The starting design is a 116-residue nanobody (VHH), modelled against a colicin D domain-containing protein from Pseudomonas. All structures and binding effects here are predictions rather than measurements, and they may be mistaken.

Target sequence: VALSFCGRPVYVMLSSPLDSGIFTRKQLLKKYQSHADDFGFAGRNANNTTLAEFRDKILEHLGLPSTIEKGVYHRYQGSKVFYNPDTNIVVVIKEDGMFLSGWYLEPGSKQEKNYFENEVL

Starting design: EVQLVESGGGLVQAGGSLRLFCAASGFTLSDSNMAWLRQAPGKRREWVALIFVAGLKNYADSVKDRFTISRDNAKNTVSLQMNSLKPEDTAIYFCARMRGSEFDLWGQGTQVTVSS

In silico complex, binder last:
């Protein structure tokens, strides 16, 4: 079984795929409960399956060619914001490289305007 | 048709440096999230470094501040600069393409041996 991102028989997984790479299960769960609807999970309870799907949506976002690194999140010094103009989704990575959060930047909202004007979420 | 080929492994004294290269063919490397992983004798394969399409880089705690992952889009390569090497870094190093949370393409691996 594969290391951390396994799905192949050669590899050894860490204790959980949710606690690997830039993620912890704890943070995924916390942000699923706050923001998973923005990634298409409305009405779906948090569990290991939906948390893995949520993680995969965040990885998909970070892997899109149109996603750009722009700005900071005001609550976290040294943070990085990864914005996709096609989806209007932002993902925030902490200074230490770990996943913090992500959400849909509502078109026309004050937060969106401030982000475009000042590069601060 | 698509493949990854690692190179740059070898024998080095503790404290030394090596640079690994991973050449991609059959696809545009910059359109994929990429990783370096390693497997030491008798141990499980572990991730070492990630580089995302968006440019984010992340490292395992054991190599943070010593290893640097980089991408060269013109050469269609990803590289791993390894500094301040320790005997514990001895392993076969693999380059892999990420698809979601899985690795769907692997290189053959390149051996790195760090002597004390």
């Amino acid at each position: 079984v594969a290391l951390s991102f396994c799905g192949r028989p050669v590899y050894v997984m860490l204790s959980s795929p949710l606690d690997s790479g830039i993620f912890t299960r704890k943070q995924l769960l916390k942000k699923y409960q706050s923001h998973a609807d923005d990634f298409g999970f409305a009405g779906r309870n948090a569990n290991n399956t939906t948390l893995a799907e949520f993680r995969d949506k965040i990885l998909e976002h970070l892997g899109l060619p149109s996603t750009i690194e722009k700005g900071v999140y005001h609550r976290y010094q040294g943070s990085k914001v990864f914005y996709n103009p096609d989806t209007n989704i932002v993902v925030v990575i902490k200074e230490d490289g770990m996943f913090l959060s992500g959400w849909y930047l509502e078109p026309g909202s004050k937060q969106e305007k401030n982000y475009f004007e000042n590069e601060v979420l | 048709e698509v493949q990854l080929v690692e190179s740059g492994g070898g024998l080095v004294q503790a404290g030394g440096s090596l640079r690994l290269f991973c050449a991609a063919s059959g696809f545009t490397l910059s359109d994929s999230n990429m990783a370096w992983l390693r497997q030491a004798p008798g141990k499980r394969r572990e991730w070492v470094a990630l580089i995302f399409v968006a440019g984010l880089k992340n490292y395992a705690d054991s190599v943070k501040d010593r290893f640097t992952i980089s991408r060269d889009n013109a050469k269609n390569t990803v590289s791993l600069q390894m500094n301040s090497l320790k005997p514990e870094d001895t392993a076969i190093y693999f380059c892999a393409r990420m698809r979601g949370s899985e690795f769907d393409l692997w290189g053959q691996g390149t051996q790195v041996t760090v002597s004390s």

Residues are numbered sequentially along each chain, not by an antibody scheme. The binder's CDR2 lies on a largely hydrophobic patch: F52 rests against target I22, L59 and L62, V53 against target G63, and L56 against target F82 and I93. Binder A54 meets target T67 and F82 and shares a backbone-to-backbone hydrogen bond with target L62. Binder N58 touches target I22 and hydrogen-bonds to the backbone of target G97.

In CDR3, S101 hydrogen-bonds to R55 and D56 on a target helix. Framework residues R45, W47 and W106 contact target L3, G21 and Y11, respectively. Each variant is made from and compared with the template, meaning the best design so far. Mutations always refer to the binder.

## Variant 1: A54->W

With A54->W, the binder is expected to bind far less tightly. The alanine methyl in CDR2 sits against target T67 and F82, while its backbone bonds to target L62. The tryptophan variant has no reliable placement on the target, perhaps because an indole cannot fit where the backbones come so close.

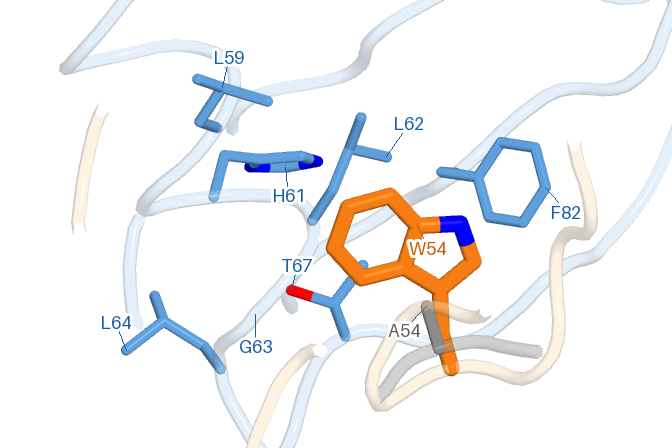
A54->W laid onto the template's pose, with the old side chain gray, the new one orange and target residues, including L62, T67 and F82, blue. Dashes in these pictures mark polar contacts in a single prediction; the text goes by what most predictions agree on, which may be fewer bonds.

## Variant 2: A54->I

The predicted affinity for A54->I shows a steep decline from the template. Isoleucine is much smaller than tryptophan, but it branches right beside the backbone. No dependable binding mode emerges, which suggests that even this bulk is too much next to target T67 and F82.

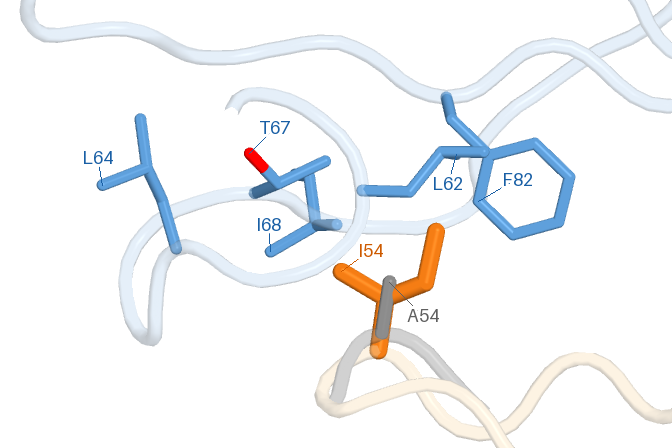
A54->I laid onto the template's pose, near target L62, T67 and F82.

## Variant 3: F52->I/F103->M

Once F52->I/F103->M is made, the modelled interaction with the target is weakened. In the template, the F52 ring of CDR2 lies across target I22, L59 and L62, whereas F103 in CDR3 only grazes target R8. The variant's position is uncertain. Losing the broad ring at 52 is a plausible cause, but the two mutations cannot be separated here.

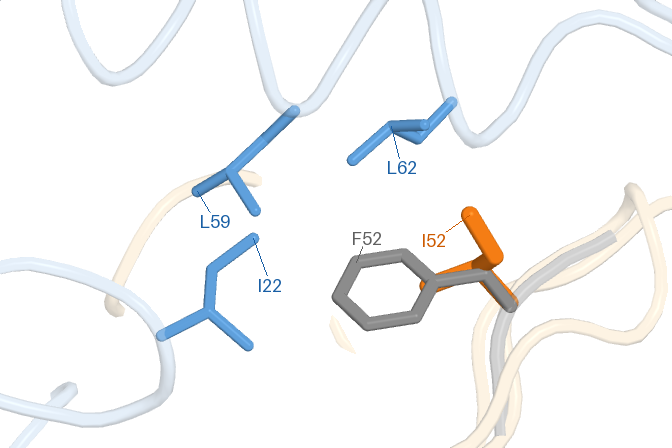
F52->I laid onto the template's pose, among target I22, L59 and L62.

## Variant 4: A54->H

If the binder carries A54->H, it is predicted to bind much less strongly. Histidine puts a rigid, polar ring where a methyl meets target T67 and F82, and the complex cannot be modelled with confidence. Crowding is the likely problem, possibly with an added cost for burying polar atoms.

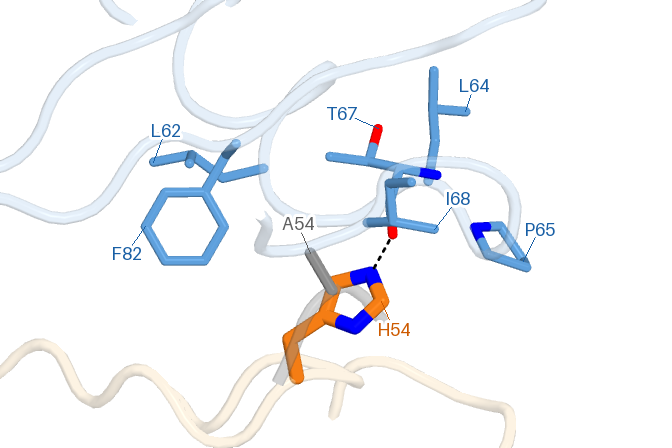
A54->H with target L62, P65, T67 and F82.

## Variant 5: F52->M

The computed affinity of the F52->M variant comes out far behind that of the template. Methionine is hydrophobic but flexible, and lacks the flat face that phenylalanine offers to target I22, L59 and L62. No convincing pose is found, so hydrophobicity alone seems insufficient at this CDR2 position.

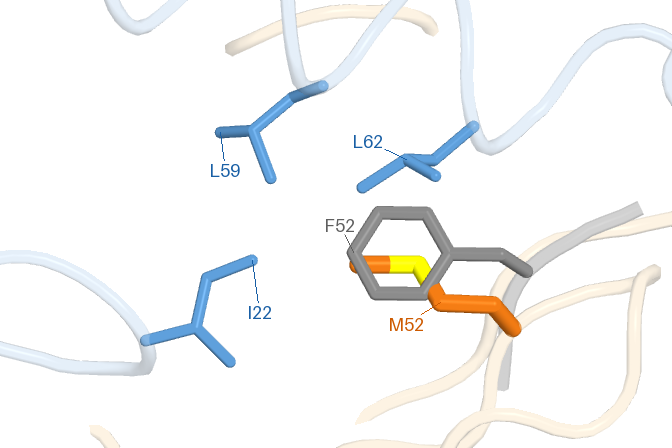
F52->M beside target I22, L59 and L62.

## Variant 6: L56->I/S101->W

From what the model says, L56->I/S101->W likely diminishes binding severely. One mutation reshapes the CDR2 leucine that lies against target F82 and I93. The other replaces the small CDR3 serine, a hydrogen-bond partner of target R55 and D56, with a bulky ring. The new contacts cannot be trusted, and either mutation could be responsible.

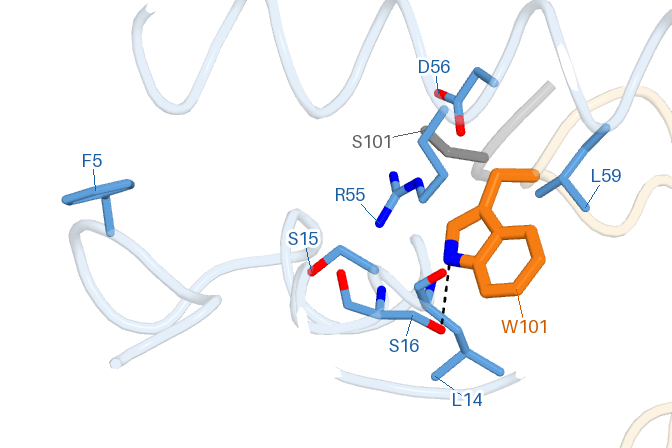
S101->W with target L14, R55, D56 and L59.

## Variant 7: A54->L

With A54->L, binding is expected to be much looser. Leucine branches farther from the backbone than isoleucine does, yet it too leaves the binder without a well-defined pose. This points to size, more than branching or polarity, as the limit beside target T67 and F82.

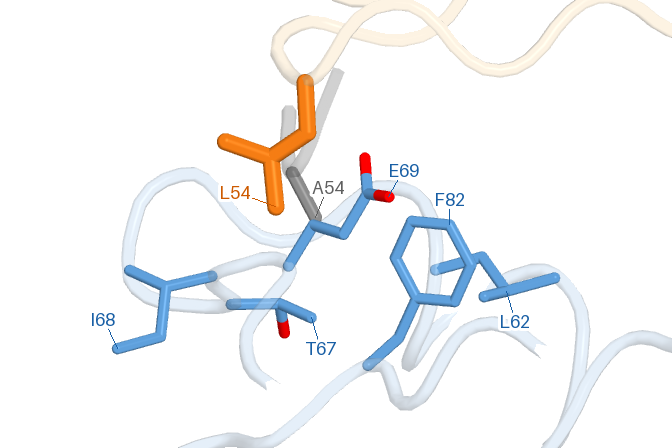
A54->L near target L62, T67, E69 and F82.

## Variant 8: A54->L/L56->M

For A54->L/L56->M, the affinity forecast is a large drop from the template. Both original CDR2 residues touch target F82, so a flexible methionine at 56 could in principle make room for a larger residue at 54. There is no sign of such a rescue, and the binder's placement remains unresolved.

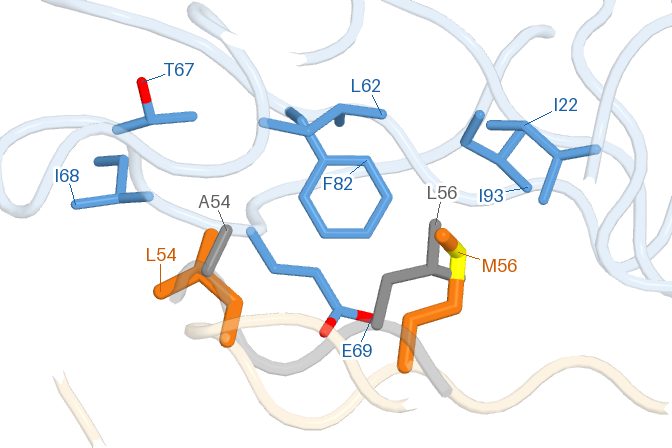
A54->L/L56->M with target L62, T67, F82 and I93.

## Variant 9: L56->I

Once L56->I is made alone, the predicted interaction is badly undermined. Isoleucine has the same atoms as leucine, with the branch moved toward the backbone, yet no reliable complex results. The strand surface at target F82 and I93 appears to be selective for shape. This mutation could also suffice to explain variant 6, leaving the effect of S101->W unknown.

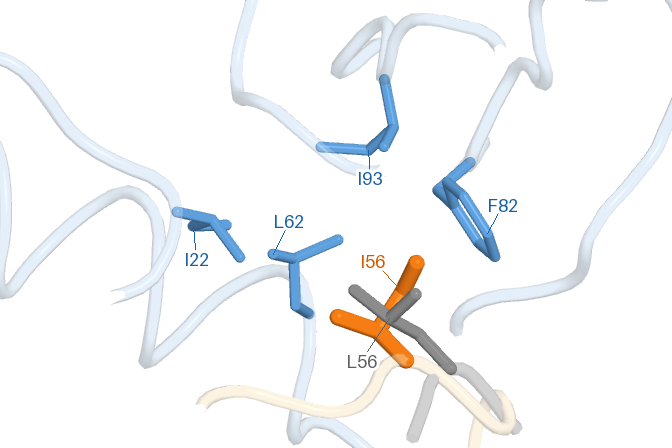
L56->I beside target I22, L62, F82 and I93.

## Variant 10: G100->E

If G100->E is introduced, the binder is expected to hold the target far less strongly. This CDR3 glycine only brushes D56 and L59 on the target helix. The variant has no trustworthy pose, but repulsion is a reasonable guess, since glutamate brings a negative charge toward target D56 and, one helical turn along, E60.

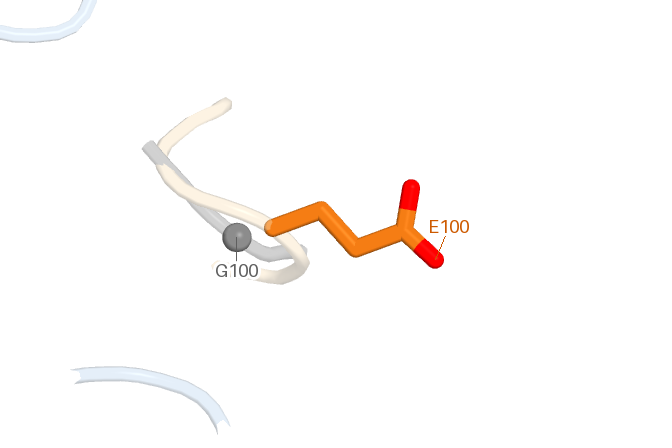
G100->E laid onto the template's pose, with no target residue close enough to draw.

## Variant 11: G100->L

Set against the template, the G100->L variant comes out ahead in predicted affinity. Where glycine hardly reaches the helix, leucine rests against target D56 and E60. Binder A54 also gains packing against target L62. Acidic side chains have nonpolar methylene groups, and leucine probably covers these without the repulsion a glutamate would meet. G100->L is carried forward in the template.

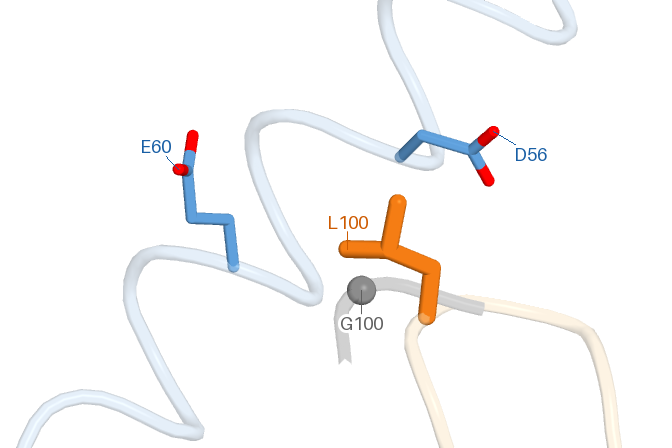
G100->L with target D56 and E60.

## Variant 12: S32->N/N58->T

According to the model, S32->N/N58->T likely enhances binding. Position 32 in CDR1 makes no persistent target contact as either residue. In CDR2, T58 keeps both the contact with target I22 and the hydrogen bond to the backbone of target G97. Threonine's methyl may suit I22 better, but the contacts are unchanged and neither mutation can take the credit alone. Both join the template.

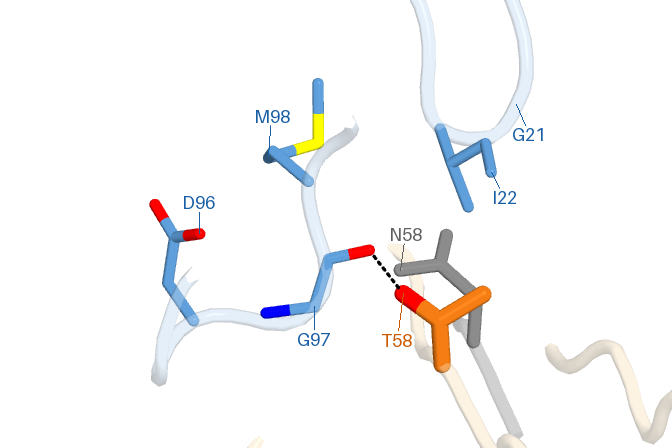
N58->T near target G21, I22, D96 and G97.

## Variant 13: A54->W

With A54->W on the current template, the binder is expected to bind much less tightly. Alanine now nestles against target L62, T67 and F82, and replacing it with tryptophan again leaves the pose in doubt. The mutations adopted elsewhere apparently do not relax the size limit.

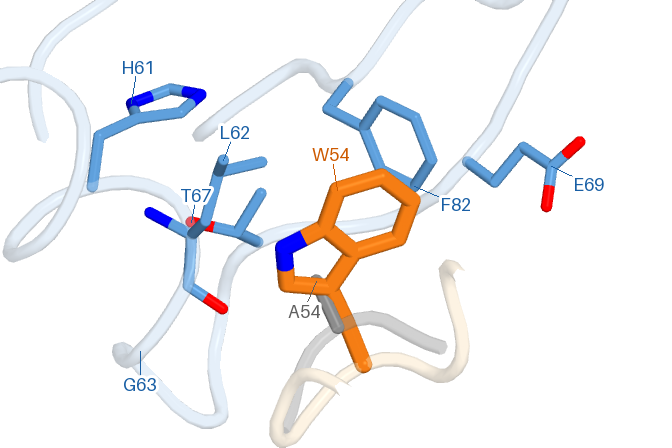
A54->W laid onto the template's pose, near target L62, T67, E69 and F82.

## Variant 14: E102->T

The affinity prediction for E102->T shows no real departure from the template. Neither glutamate nor threonine at this CDR3 position stays in contact with the target, which may be why removing the charge matters so little. The template keeps E102.

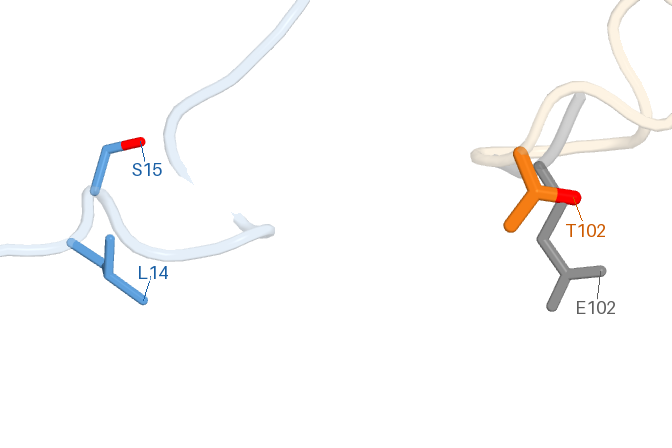
E102->T with target L14 and S15.

## Variant 15: L50->P

Once L50->P is made, the computed interaction with the target is strengthened. Leucine at the start of CDR2 lightly skims target G21 and I22. Proline has no lasting contact, and the binder shifts on the target. Direct contacts do not explain the gain, though a shorter side chain or a more constrained backbone may let the binder settle more favorably. L50->P enters the template.

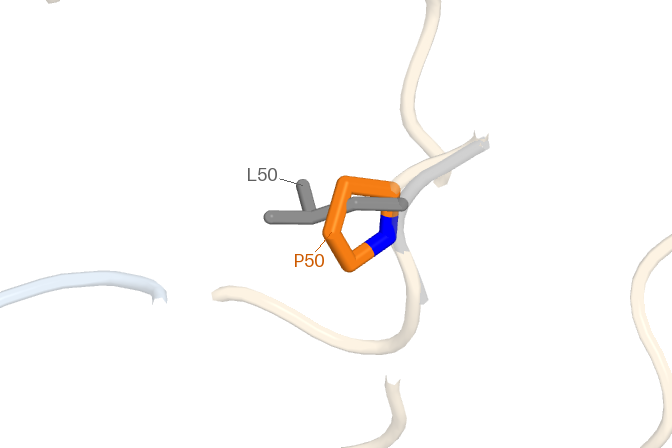
L50->P with the old binder laid onto the new pose and no target residue close enough to draw.

## Variant 16: L100->S

If the template receives L100->S, it is predicted to bind less strongly. Serine in CDR3 still touches target D56 but loses leucine's contact with target E60. Elsewhere, binder N33 gains a hydrogen bond to the backbone of target L59, and binder M98 comes to rest against that same residue. These additions seem not to repay the lost nonpolar coverage of the helix, and L100 stays.

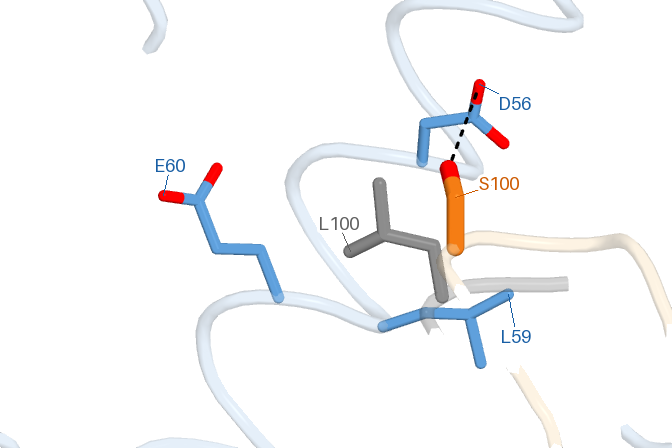
L100->S beside target D56, L59 and E60.

## Variant 17: A54->I/L56->Y

The modelled affinity of the A54->I/L56->Y variant falls far behind the template's. Both mutations enlarge CDR2 residues that border target F82, and the binder cannot be placed with any certainty. A54->I is already strongly unfavorable alone in variant 2, so this says little about tyrosine at 56. Neither mutation is kept.

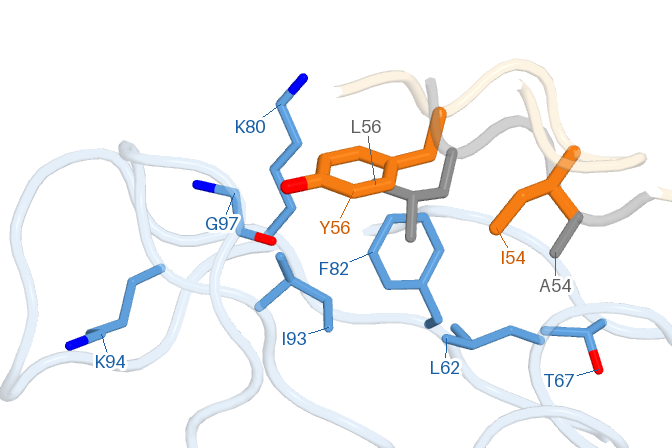
A54->I/L56->Y with target L62, T67, F82 and I93.

## The final design and what the target wants

The best design overall carries S32->N/L50->P/N58->T/G100->L and is predicted to bind far better than the starting design.

Final sequence: EVQLVESGGGLVQAGGSLRLFCAASGFTLSDNNMAWLRQAPGKRREWVAPIFVAGLKTYADSVKDRFTISRDNAKNTVSLQMNSLKPEDTAIYFCARMRLSEFDLWGQGTQVTVSS

Its modelled interface is confident and retains the contacts of binder W47, F52, V53, A54 and L56. Binder T58 now lies against target I22 and G97, and framework K64 hydrogen-bonds to the backbone of target D96. In CDR3, L100 covers target D56 and E60, while S101 both touches and hydrogen-bonds to target R55.

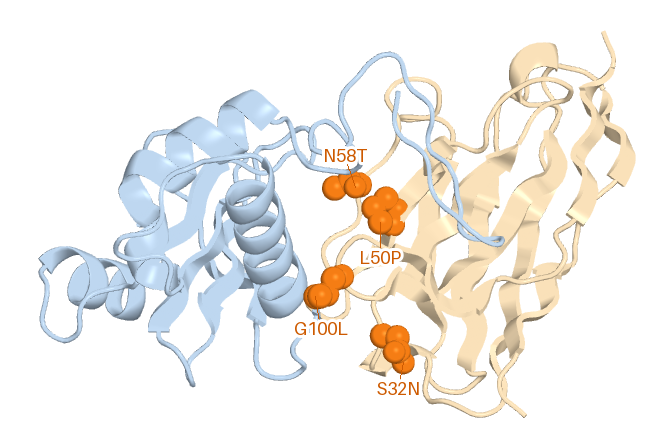
The final complex, with the target pale blue, the binder pale orange and the side chains that differ from the start shown as orange spheres.

The predictions favor a closely fitted CDR2 on the target's hydrophobic patch. That means an aromatic phenylalanine at binder position 52 over target I22, L59 and L62, a small alanine at 54 where the backbone pairs with target L62, and a leucine at 56 against target F82 and I93. They disfavor bulk at 54, where tryptophan, isoleucine, histidine and leucine all fare poorly, and even the mild-looking F52->M and L56->I.

The predicted gains lie around that core. At binder position 100, the target helix is best served by a nonpolar side chain long enough to reach its D56 and E60; glycine and serine do less well, and a negative charge is best avoided. Proline is favored at 50, probably indirectly, and threonine at 58 is supported only in combination with asparagine at 32. Serine at 101 supplies a polar partner for target R55, although no variant tests it alone, while position 102 accepts threonine with little predicted change.